# Reviewing an antibody Fv against a heavy-metal-associated domain protein

The target is a heavy-metal-associated domain-containing protein from Bacteroidota, and the binder is an antibody Fv.

Target sequence: MKKNQVITAILLLIFSSLALNAQEKNKKELQTVKFETSIDCENCVNTIMKNVPFEKGVKDVKCDLTTKEVSIKYQEDKTSPEKLKRSIEKLGYTASEIKEKKKEEGSPQGKRQ

Starting design: VH: QVQLQESGPGLVKPSETLSLTCTVSGFSISDSNLHWVRQAPGKGLEWLGVIDSDGDDDYNTPFTSRLTISVDTSKNQFSLKLSSVTAADTAVYYCARAEPGPFYHWGQGTLVTVSS VL: EIVLTQSPDFQSVTPKEKVTITCRASQSVYNLLHWYQQKPDQSPKLLIKHASELLSGIPSRFSGSGSGTDFTLTINSLEAEDAATYYCQQRLSRIFTFGQGTKLEIK

Backbone model:
């Protein structure tokens, strides 16, 4: 295989990878944050849904009255869990981020009282 | 007073790009989500897409490959470009403001005819 | 995608009758369902927001009800000026949809 054919193949692979990265960046999955909240009625859900979905960077909001959870999909370069927590609190509800711990086995360091 | 006004060519040839501008006044474009909605003659309202002042846009699924919405906050304008048009794109085009929630303010609409 | 289906598509009505128009969503939109009136050659006009909140200046003969997936627009004692096309619209997120419309004509 001649050098020019190898260089062309490598450049095509690099170009295809750059195009895929750009497409992946544009189609990057949204981040999700969950809050445990003080919502307890349908009117509470209506208040959240009237306001939070229209916050900058928010793409989806789901409320579950049974668990009192608010789940938000958002663009991480436009907003943050802290800003979203404040948005819920400004509507008159408590909000605490539910953080999922990374699955990690066998290390009790830092967890001892 | 809030006002929205559509402008652009009323006639576009098939396969060309339909280009419209909405000029706004009476509100801060930086505080608003700005929408395009169209209505083919005798048909219902069809939502096309939205843009905010930072250029974050979303489109109705059938239009994702042909439609671009853009905003120029310094001119209080936002724009629509719809490529590769056919007779099916003949419609009245509305710009609209939605904050918060429903469309409180609509432009008067502009008819765009796609014909050779 | 959230699909909104209105019923009926068309209705011919007599003045002073009660008119009911329905809108069904393919999934819950909570109370984020809005109603518009559009007269010929005019832009749509918002009548009711959040399922049941009547806008200022809209006659009290108009009312809305429902939540979740099933919504109703009611015109009590129809007037001739109410001949128009009515659309429901959902705005659950940044992706919006309209119902197909209901045209009311005077008999």
């Amino acid at each position: 295989m001649k050098k020019n054919q190898v260089i062309t193949a490598i450049l095509l692979l690099i170009f295809s990878s750059l195009a895929l990265n750009a497409q992946e960046k544009n189609k990057k999955e949204l981040q999700t944050v969950k809050f445990e909240t003080s919502i307890d009625c349908e009117n509470c859900v209506n208040t959240i849904m009237k306001n939070v979905p229209f916050e900058k960077g928010v793409k989806d909001v789901k409320c579950d009255l049974t668990t009192k959870e608010v789940s938000i999909k958002y663009q991480e370069d436009k907003t943050s869990p802290e800003k979203l927590k404040r948005s819920i609190e400004k509507l008159g509800y408590t909000a605490s981020e539910i953080k999922e711990k990374k699955k990690e086995e066998g290390s009790p360091q830092g967890k001892r009282q | 007073q809030v006002q929205l006004q559509e402008s652009g060519p009323g006639l576009v040839k098939p396969s060309e790009t339909l280009s419209l501008t909405c000029t706004v006044s009476g509100f801060s474009i930086s505080d608003s989500n700005l929408h395009w909605v169209r209505q083919a003659p005798g048909k219902g309202l069809e939502w096309l897409g939205v843009i905010d002042s930072d250029g974050d846009d979303d489109y109705n699924t059938p239009f994702t490959s042909r439609l671009t919405i853009s905003v120029d906050t310094s001119k209080n304008q936002f724009s629509l470009k719809l490529s590769s048009v056919t007779a099916a794109d003949t419609a009245v085009y509305y710009c609209a403001r939605a904050e918060p929630g429903p469309f409180y303010h609509w432009g008067q609409g502009t008819l765009v005819t796609v014909s050779s | 995608e959230i699909v909104l289906t209105q019923s009926p598509d068309f209705q011919s009505v007599t003045p002073k009758e009660k008119v009911t128009i329905t809108c069904r969503a393919s999934q819950s939109v909570y109370n984020l369902l809005h109603w518009y009136q559009q007269k010929p050659d005019q832009s749509p006009k918002l009548l009711i927001k959040h399922a049941s909140e009547l806008l200022s200046g809209i006659p009290s003969r108009f009312s809305g009800s429902g939540s979740g997936t099933d919504f109703t627009l009611t015109i009590n004692s129809l007037e001739a000026e109410d001949a128009a096309t009515y659309y429901c619209q959902q705005r659950l997120s940044r992706i919006f949809t309209f119902g197909q419309g209901t045209k009311l004509e005077i008999k």

Binder residues are marked HC (heavy chain) or LC (light chain), and numbering is sequential along each chain, not by an antibody scheme. All structures and outcomes here are computed predictions, not measurements.

The site has two parts. A helical face presents target Val45, Asn46, Met49, Lys50 and Phe54 to the LC loops, mostly through packing, with a salt bridge from LC Glu53 to target Lys50. Beside it, target Lys56 in a loop and Lys59 on a strand pair with aspartates of CDR-H2. The starting design is the first running best.

## 1. LC Arg94Trp

LC Arg94, in CDR-L3, rests against target Lys59, bringing like charges together. The Arg94Trp mutation is predicted to spare affinity for the target, and the starting design remains the running best.

Tryptophan packs against the same lysine without the charge, and HC Asp52 gains a salt bridge to target Lys56. The repulsion may cost little, perhaps because solvent screens it.

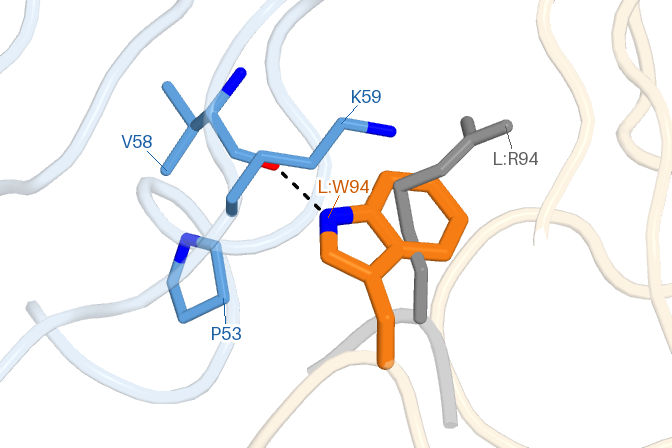
LC Arg94Trp, with the old side chain in gray, the new one in orange, and target Pro53, Val58 and Lys59 in blue. Each close-up shows one of several predicted models, with close polar atoms joined by dashes; only those that persist from model to model count as bonds in the text.

## 2. HC Pro100Arg

HC Pro100, in CDR-H3, has no consistent contact with the target. Here's what Pro100Arg does to this binder: it raises predicted affinity. The variant becomes the running best.

Arginine lies against target Phe54 and hydrogen-bonds to the backbone of target Asn51. The gain may come from reaching the aromatic ring or from releasing proline's constraint on the loop, neither of which requires a positive charge.

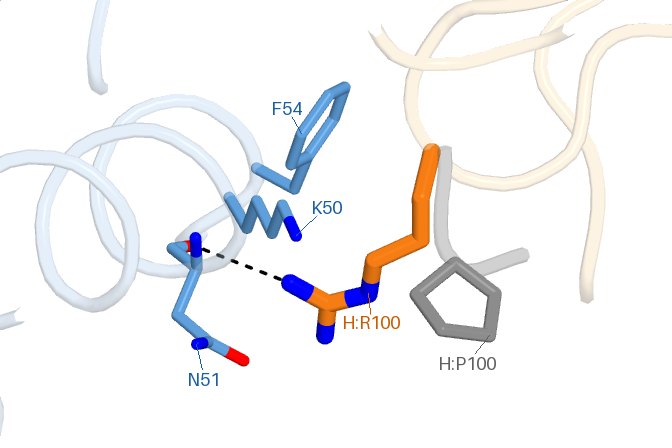
HC Pro100Arg beside target Lys50, Asn51 and Phe54.

## 3. LC Asn31Val

LC Asn31, in CDR-L1, sits against Asn46 on the target's helical face. Our calculations indicate that Asn31Val favors complex formation, and it joins HC Pro100Arg in the running best.

Valine touches the same residue, so no new partner explains the gain. A compact nonpolar side chain may fit this spot while avoiding the cost of stripping water from an amide.

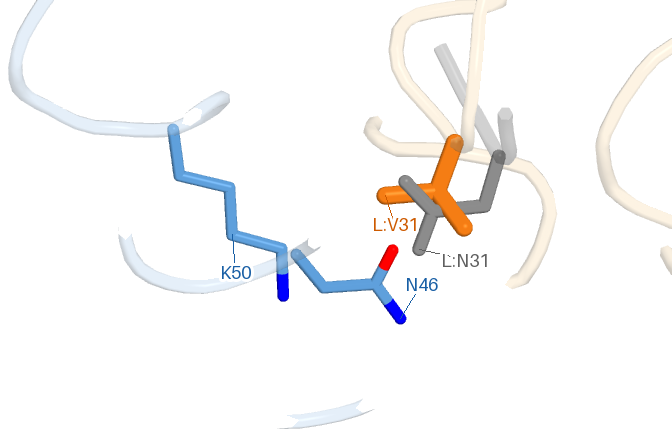
LC Asn31Val with target Asn46 and Lys50.

## 4. HC Asn33Asp

HC Asn33, in CDR-H1, makes no lasting contact with the target. With Asn33Asp, the modelled complex seems about as tightly bound, and the running best keeps asparagine.

Aspartate also finds no partner, while a salt bridge that the running best makes between HC Asp54 and target Lys78 disappears. The added charge probably lies too far from the target's lysines to help.

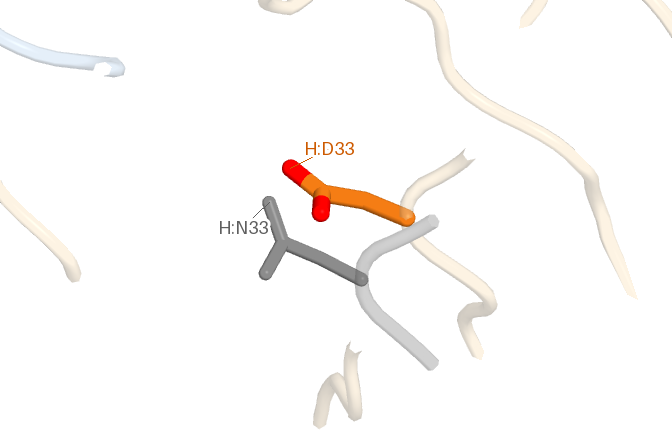
HC Asn33Asp, with no target residue near enough to draw.

## 5. LC Phe96Ala

LC Phe96 belongs to CDR-L3 but does not steadily touch the target. The Phe96Ala mutation boosts predicted affinity and is carried forward alongside HC Pro100Arg and LC Asn31Val.

Alanine does not engage the target either. Elsewhere, HC Arg100 gains a salt bridge to target Glu55, and HC Asp54 loses its bridge to target Lys78. Removing the ring may let neighboring loops settle differently, but these contacts alone do not explain the gain.

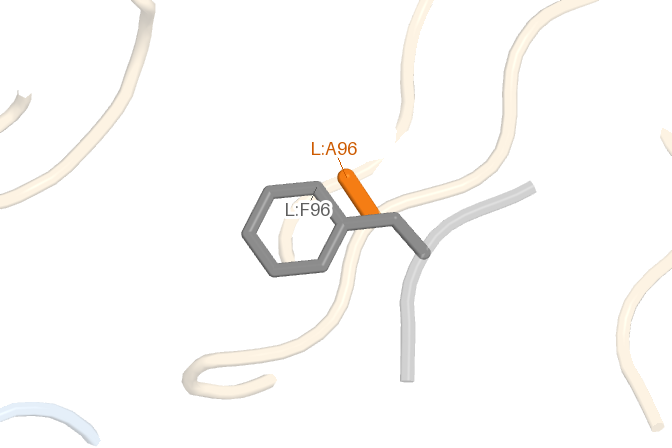
LC Phe96Ala, with no target residue within drawing range.

## 6. HC Arg100Ala

HC Arg100 now hydrogen-bonds to the backbone and side chain of target Asn51, leans on Phe54 and pairs with Glu55. Here's what Arg100Ala does in the model: it keeps affinity roughly unchanged. Arginine stays in the running best.

Alanine retains only the packing against target Phe54, and HC Asp58 loses a salt bridge to target Lys28. Arginine's polar contacts therefore seem to add little net benefit, perhaps only repaying the cost of ordering and desolvating a long side chain.

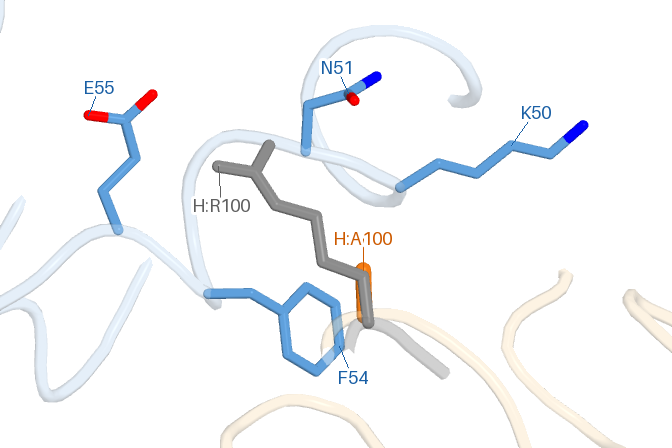
HC Arg100Ala near target Lys50, Asn51, Phe54 and Glu55.

## 7. LC Leu32Phe

LC Leu32, in CDR-L1, nestles against target Met49 and Lys50. Our calculations indicate that Leu32Phe disfavors complex formation, so leucine is retained.

Phenylalanine keeps those partners and extends to target Asn46. However, LC Val31 loses its contact with that asparagine, and LC Glu53 loses its salt bridge to target Lys50. The larger, rigid ring probably crowds its neighbors off the helix.

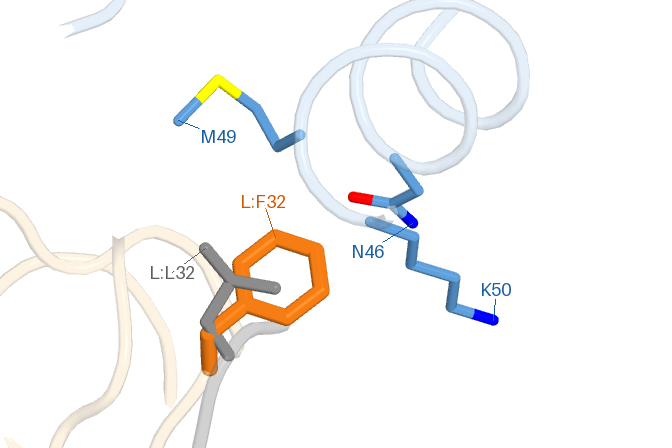
LC Leu32Phe against target Asn46, Met49 and Lys50.

## 8. HC Arg100Gln

Glutamine replaces the HC arginine that engages target Asn51, Phe54 and Glu55. With Arg100Gln, the predicted complex seems just as tightly bound, and the running best is unchanged.

Glutamine hydrogen-bonds to target Asn51 and the backbone of Lys50, and it still meets Phe54. Since a neutral side chain serves about equally well, the salt bridge to target Glu55 appears dispensable.

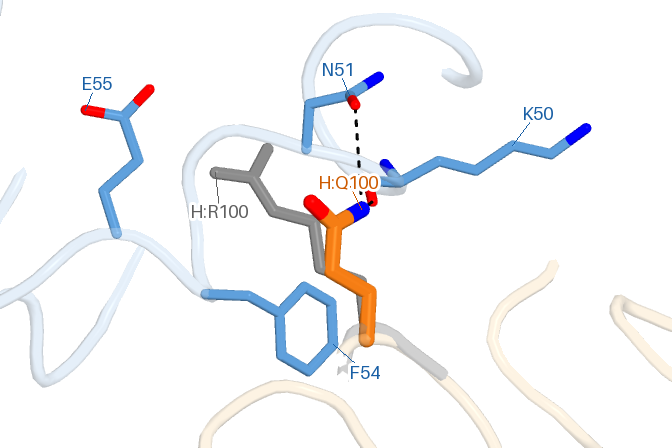
HC Arg100Gln with target Lys50, Asn51, Phe54 and Glu55.

## 9. HC Asp56Met

HC Asp56, in CDR-H2, forms salt bridges with target Lys28 and Lys59 and lies against Lys78. The Asp56Met mutation is predicted to compromise affinity and is not kept.

Methionine packs against target Gly57, Lys59 and Gln75 but cannot pair with a charge. The bridges from HC Asp52 to target Lys56 and from HC Asp58 to target Lys28 also disappear. HC Asp56 likely anchors a wider charged network, which nonpolar packing does not replace.

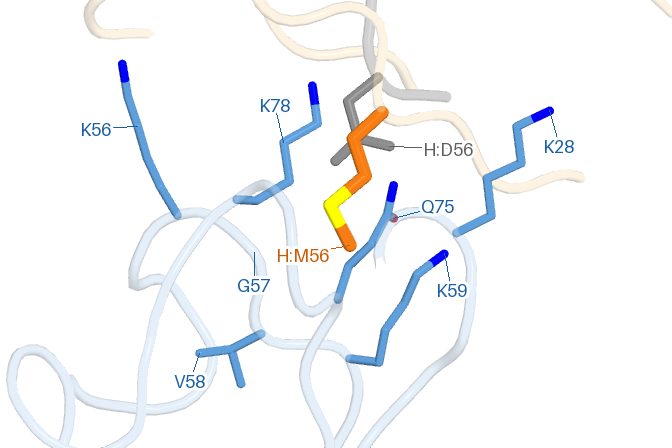
HC Asp56Met among target Lys28, Lys56, Gly57, Lys59, Gln75 and Lys78.

## 10. LC Val31Tyr

LC Val31 rests on target Asn46. Here's what Val31Tyr does to this binder: it lowers computed affinity. Valine remains in the running best.

Tyrosine still contacts that asparagine, but LC Arg91 no longer packs against target Phe54. The bulky ring may shift how the light chain sits on the helical face. Taken with the asparagine comparison, this suggests a preference for a side chain that is both small and nonpolar.

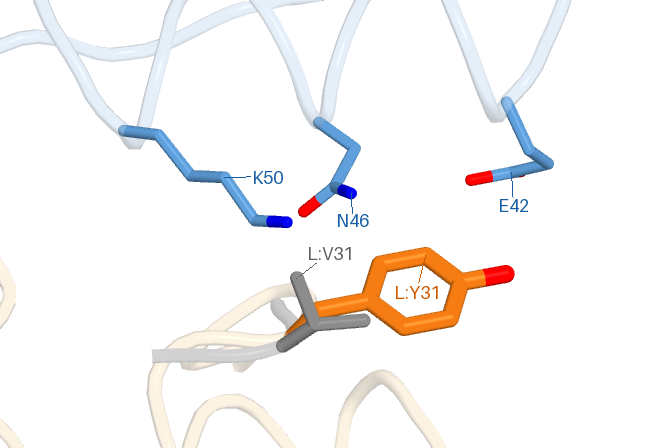
LC Val31Tyr beside target Glu42, Asn46 and Lys50.

## 11. LC Leu92Tyr

In the running best, LC Leu92 of CDR-L3 only grazes target Met49 and Pro53. Our calculations indicate that Leu92Tyr is essentially neutral toward complex formation, and it is not carried forward.

Tyrosine packs against target Met49 and hydrogen-bonds to Asp60, Lys62 and the backbone of Val61. Meanwhile, HC Asp58 loses its bridge to target Lys28. The new hydrogen bonds may simply replace ones with water, leaving little net gain.

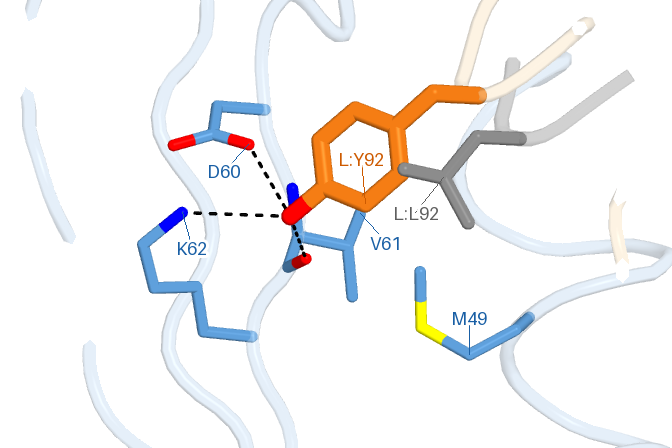
LC Leu92Tyr with target Met49, Asp60, Val61 and Lys62.

## 12. HC Arg100Ser

This variant shortens the CDR-H3 side chain that reaches target Asn51, Phe54 and Glu55. With Arg100Ser, the modelled complex seems about as tightly bound, so arginine stays.

Serine gives up the polar contacts and continues to touch target Phe54. As with alanine, a small residue appears sufficient to hold this part of the loop against the ring.

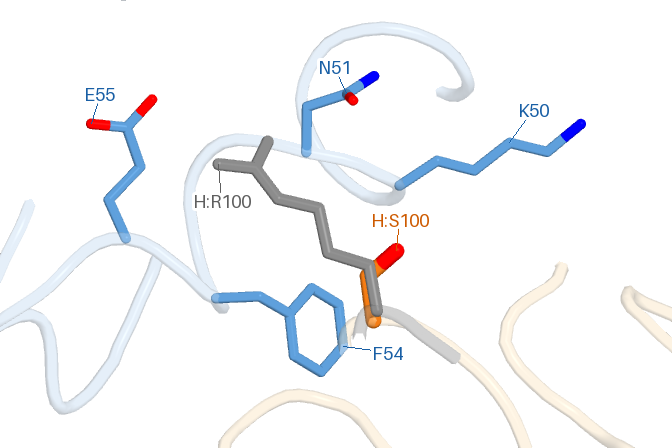
HC Arg100Ser near target Lys50, Asn51, Phe54 and Glu55.

## 13. LC Arg94Leu

LC Arg94 now holds its positive charge near target Lys28 as well as Lys59. The Arg94Leu mutation leaves predicted affinity about where it is, and the running best stands.

Leucine removes the repulsion but only brushes target Phe54. HC Asp58 loses its bridge to target Lys28, and HC Arg100 its hydrogen bond to the backbone of target Asn51. Neither leucine nor tryptophan improves on arginine, which suggests that the like charges are a minor burden.

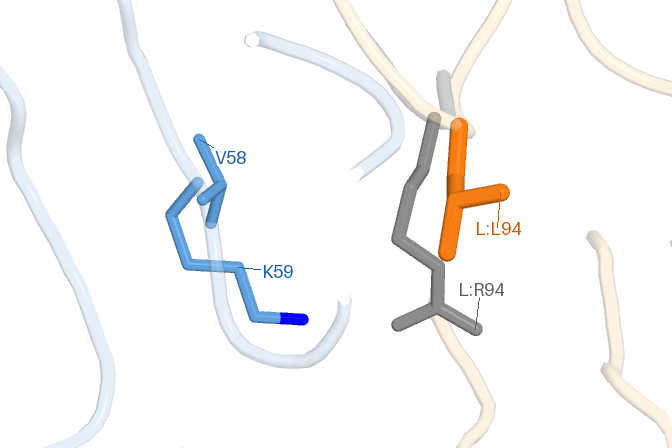
LC Arg94Leu beside target Val58 and Lys59.

## 14. HC Arg100Ile

A branched hydrocarbon side chain replaces the HC arginine that contacts target Asn51, Phe54 and Glu55. Here's what Arg100Ile is expected to do: it keeps affinity much the same. The running best retains arginine.

Isoleucine preserves only the contact with target Phe54. Arginine, alanine, glutamine and serine share that contact and proline lacks it, so it may be what matters here. These variants cannot separate it from the backbone effect of removing proline.

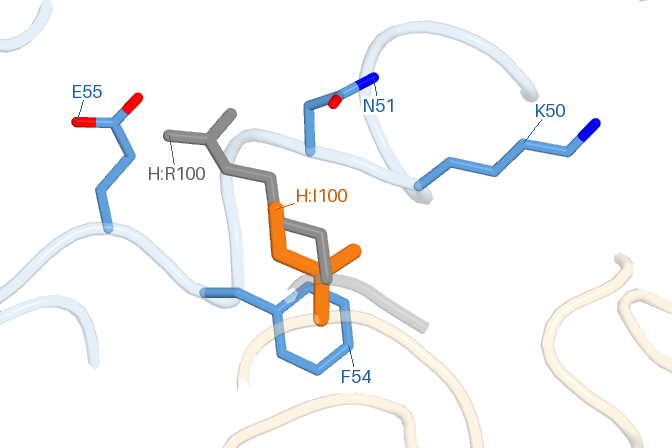
HC Arg100Ile with target Lys50, Asn51, Phe54 and Glu55.

## 15. LC Tyr30Ser

LC Tyr30, in CDR-L1, covers target Val45 and Met49 and hydrogen-bonds to the backbone of Cys63. Our calculations indicate that Tyr30Ser disfavors complex formation, and tyrosine is kept.

Serine touches only target Met49, and the bridge from HC Asp58 to target Lys28 is lost. Tyrosine probably suits this spot because its ring covers nonpolar helix surface while its hydroxyl reaches the nearby strand. Serine is too short for that span.

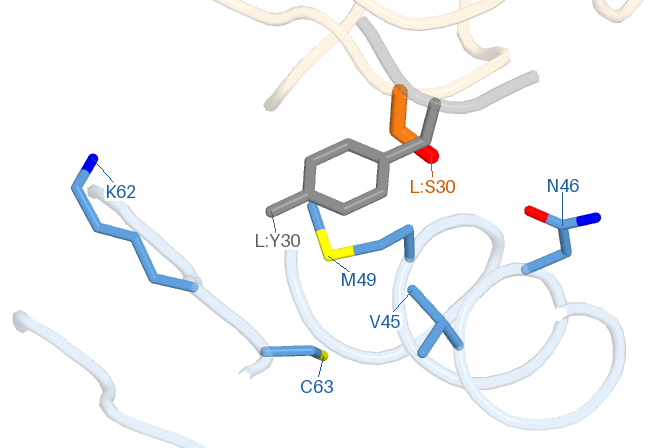
LC Tyr30Ser with target Val45, Asn46, Met49, Lys62 and Cys63.

## 16. HC Asp52Gly

HC Asp52, in CDR-H2, forms a salt bridge with target Lys56. With Asp52Gly, the computed complex seems just as tightly bound, and the running best keeps aspartate.

Glycine has no stable contact with the target. HC Asp54 also pairs with target Lys56, which may make the lost bridge redundant.

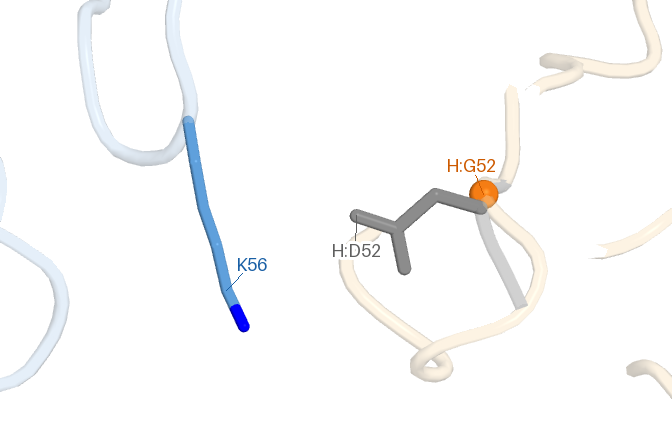
HC Asp52Gly beside target Lys56.

## 17. HC Asp57Tyr

HC Asp57, also in CDR-H2, holds target Lys28 through a salt bridge and a hydrogen bond from its own backbone. The Asp57Tyr mutation is predicted to spare affinity and is not adopted.

Tyrosine gives up those contacts and merely skims target Lys59, while HC Asp58 also lets go of target Lys28. HC Asp56 still pairs with that lysine, which may explain the tolerance.

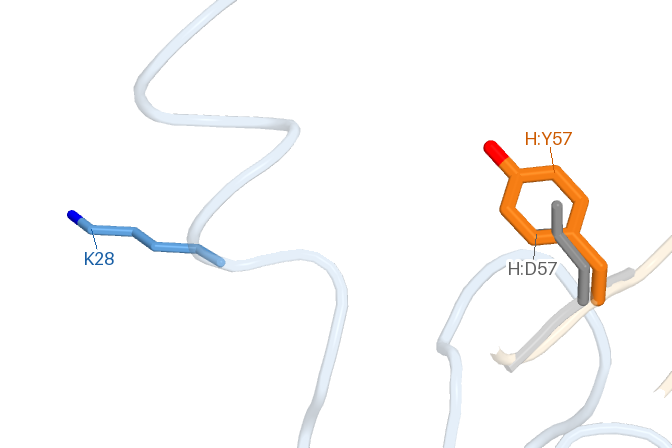
HC Asp57Tyr beside target Lys28.

## The resulting design and the target's preferences

The overall best design carries HC Pro100Arg and LC Asn31Val/Phe96Ala. It is predicted to bind far better than the start, and its interface is modelled with confidence.

Final design: VH: QVQLQESGPGLVKPSETLSLTCTVSGFSISDSNLHWVRQAPGKGLEWLGVIDSDGDDDYNTPFTSRLTISVDTSKNQFSLKLSSVTAADTAVYYCARAERGPFYHWGQGTLVTVSS VL: EIVLTQSPDFQSVTPKEKVTITCRASQSVYVLLHWYQQKPDQSPKLLIKHASELLSGIPSRFSGSGSGTDFTLTINSLEAEDAATYYCQQRLSRIATFGQGTKLEIK

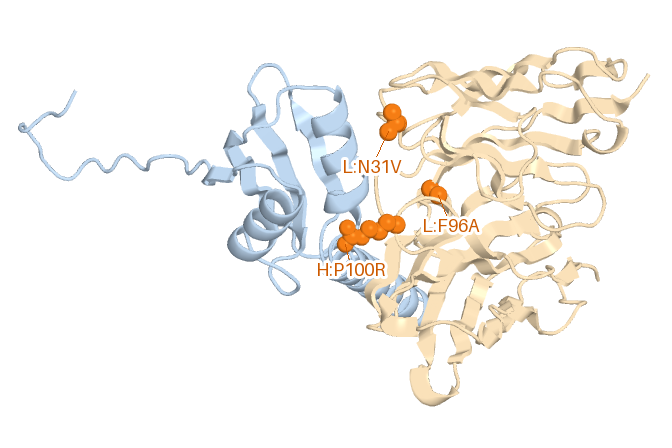
The whole final complex, with the target in pale blue, the binder in pale orange and side chains that differ from the start as orange spheres.

On the helical face, the predictions favor a closely fitted CDR-L1: tyrosine at LC 30 over target Val45 and Met49, a small nonpolar residue at LC 31 against target Asn46, and leucine at LC 32 against target Met49 and Lys50. At HC 100 they favor a residue that meets target Phe54, with small, polar, charged and branched choices all performing alike. Alanine is preferred to phenylalanine at LC 96, apparently for an indirect reason.

At the lysine patch, the predictions favor an acidic side chain at HC 56, paired with target Lys28 and Lys59. The aspartates at HC 52 and 57 are individually replaceable, and neither extra hydrogen bonds at LC 92 nor removing the charge at LC 94 brings a predicted gain. The choices to avoid are aromatic bulk at LC 31 or 32, a short side chain at LC 30, a nonpolar replacement at HC 56 and proline at HC 100.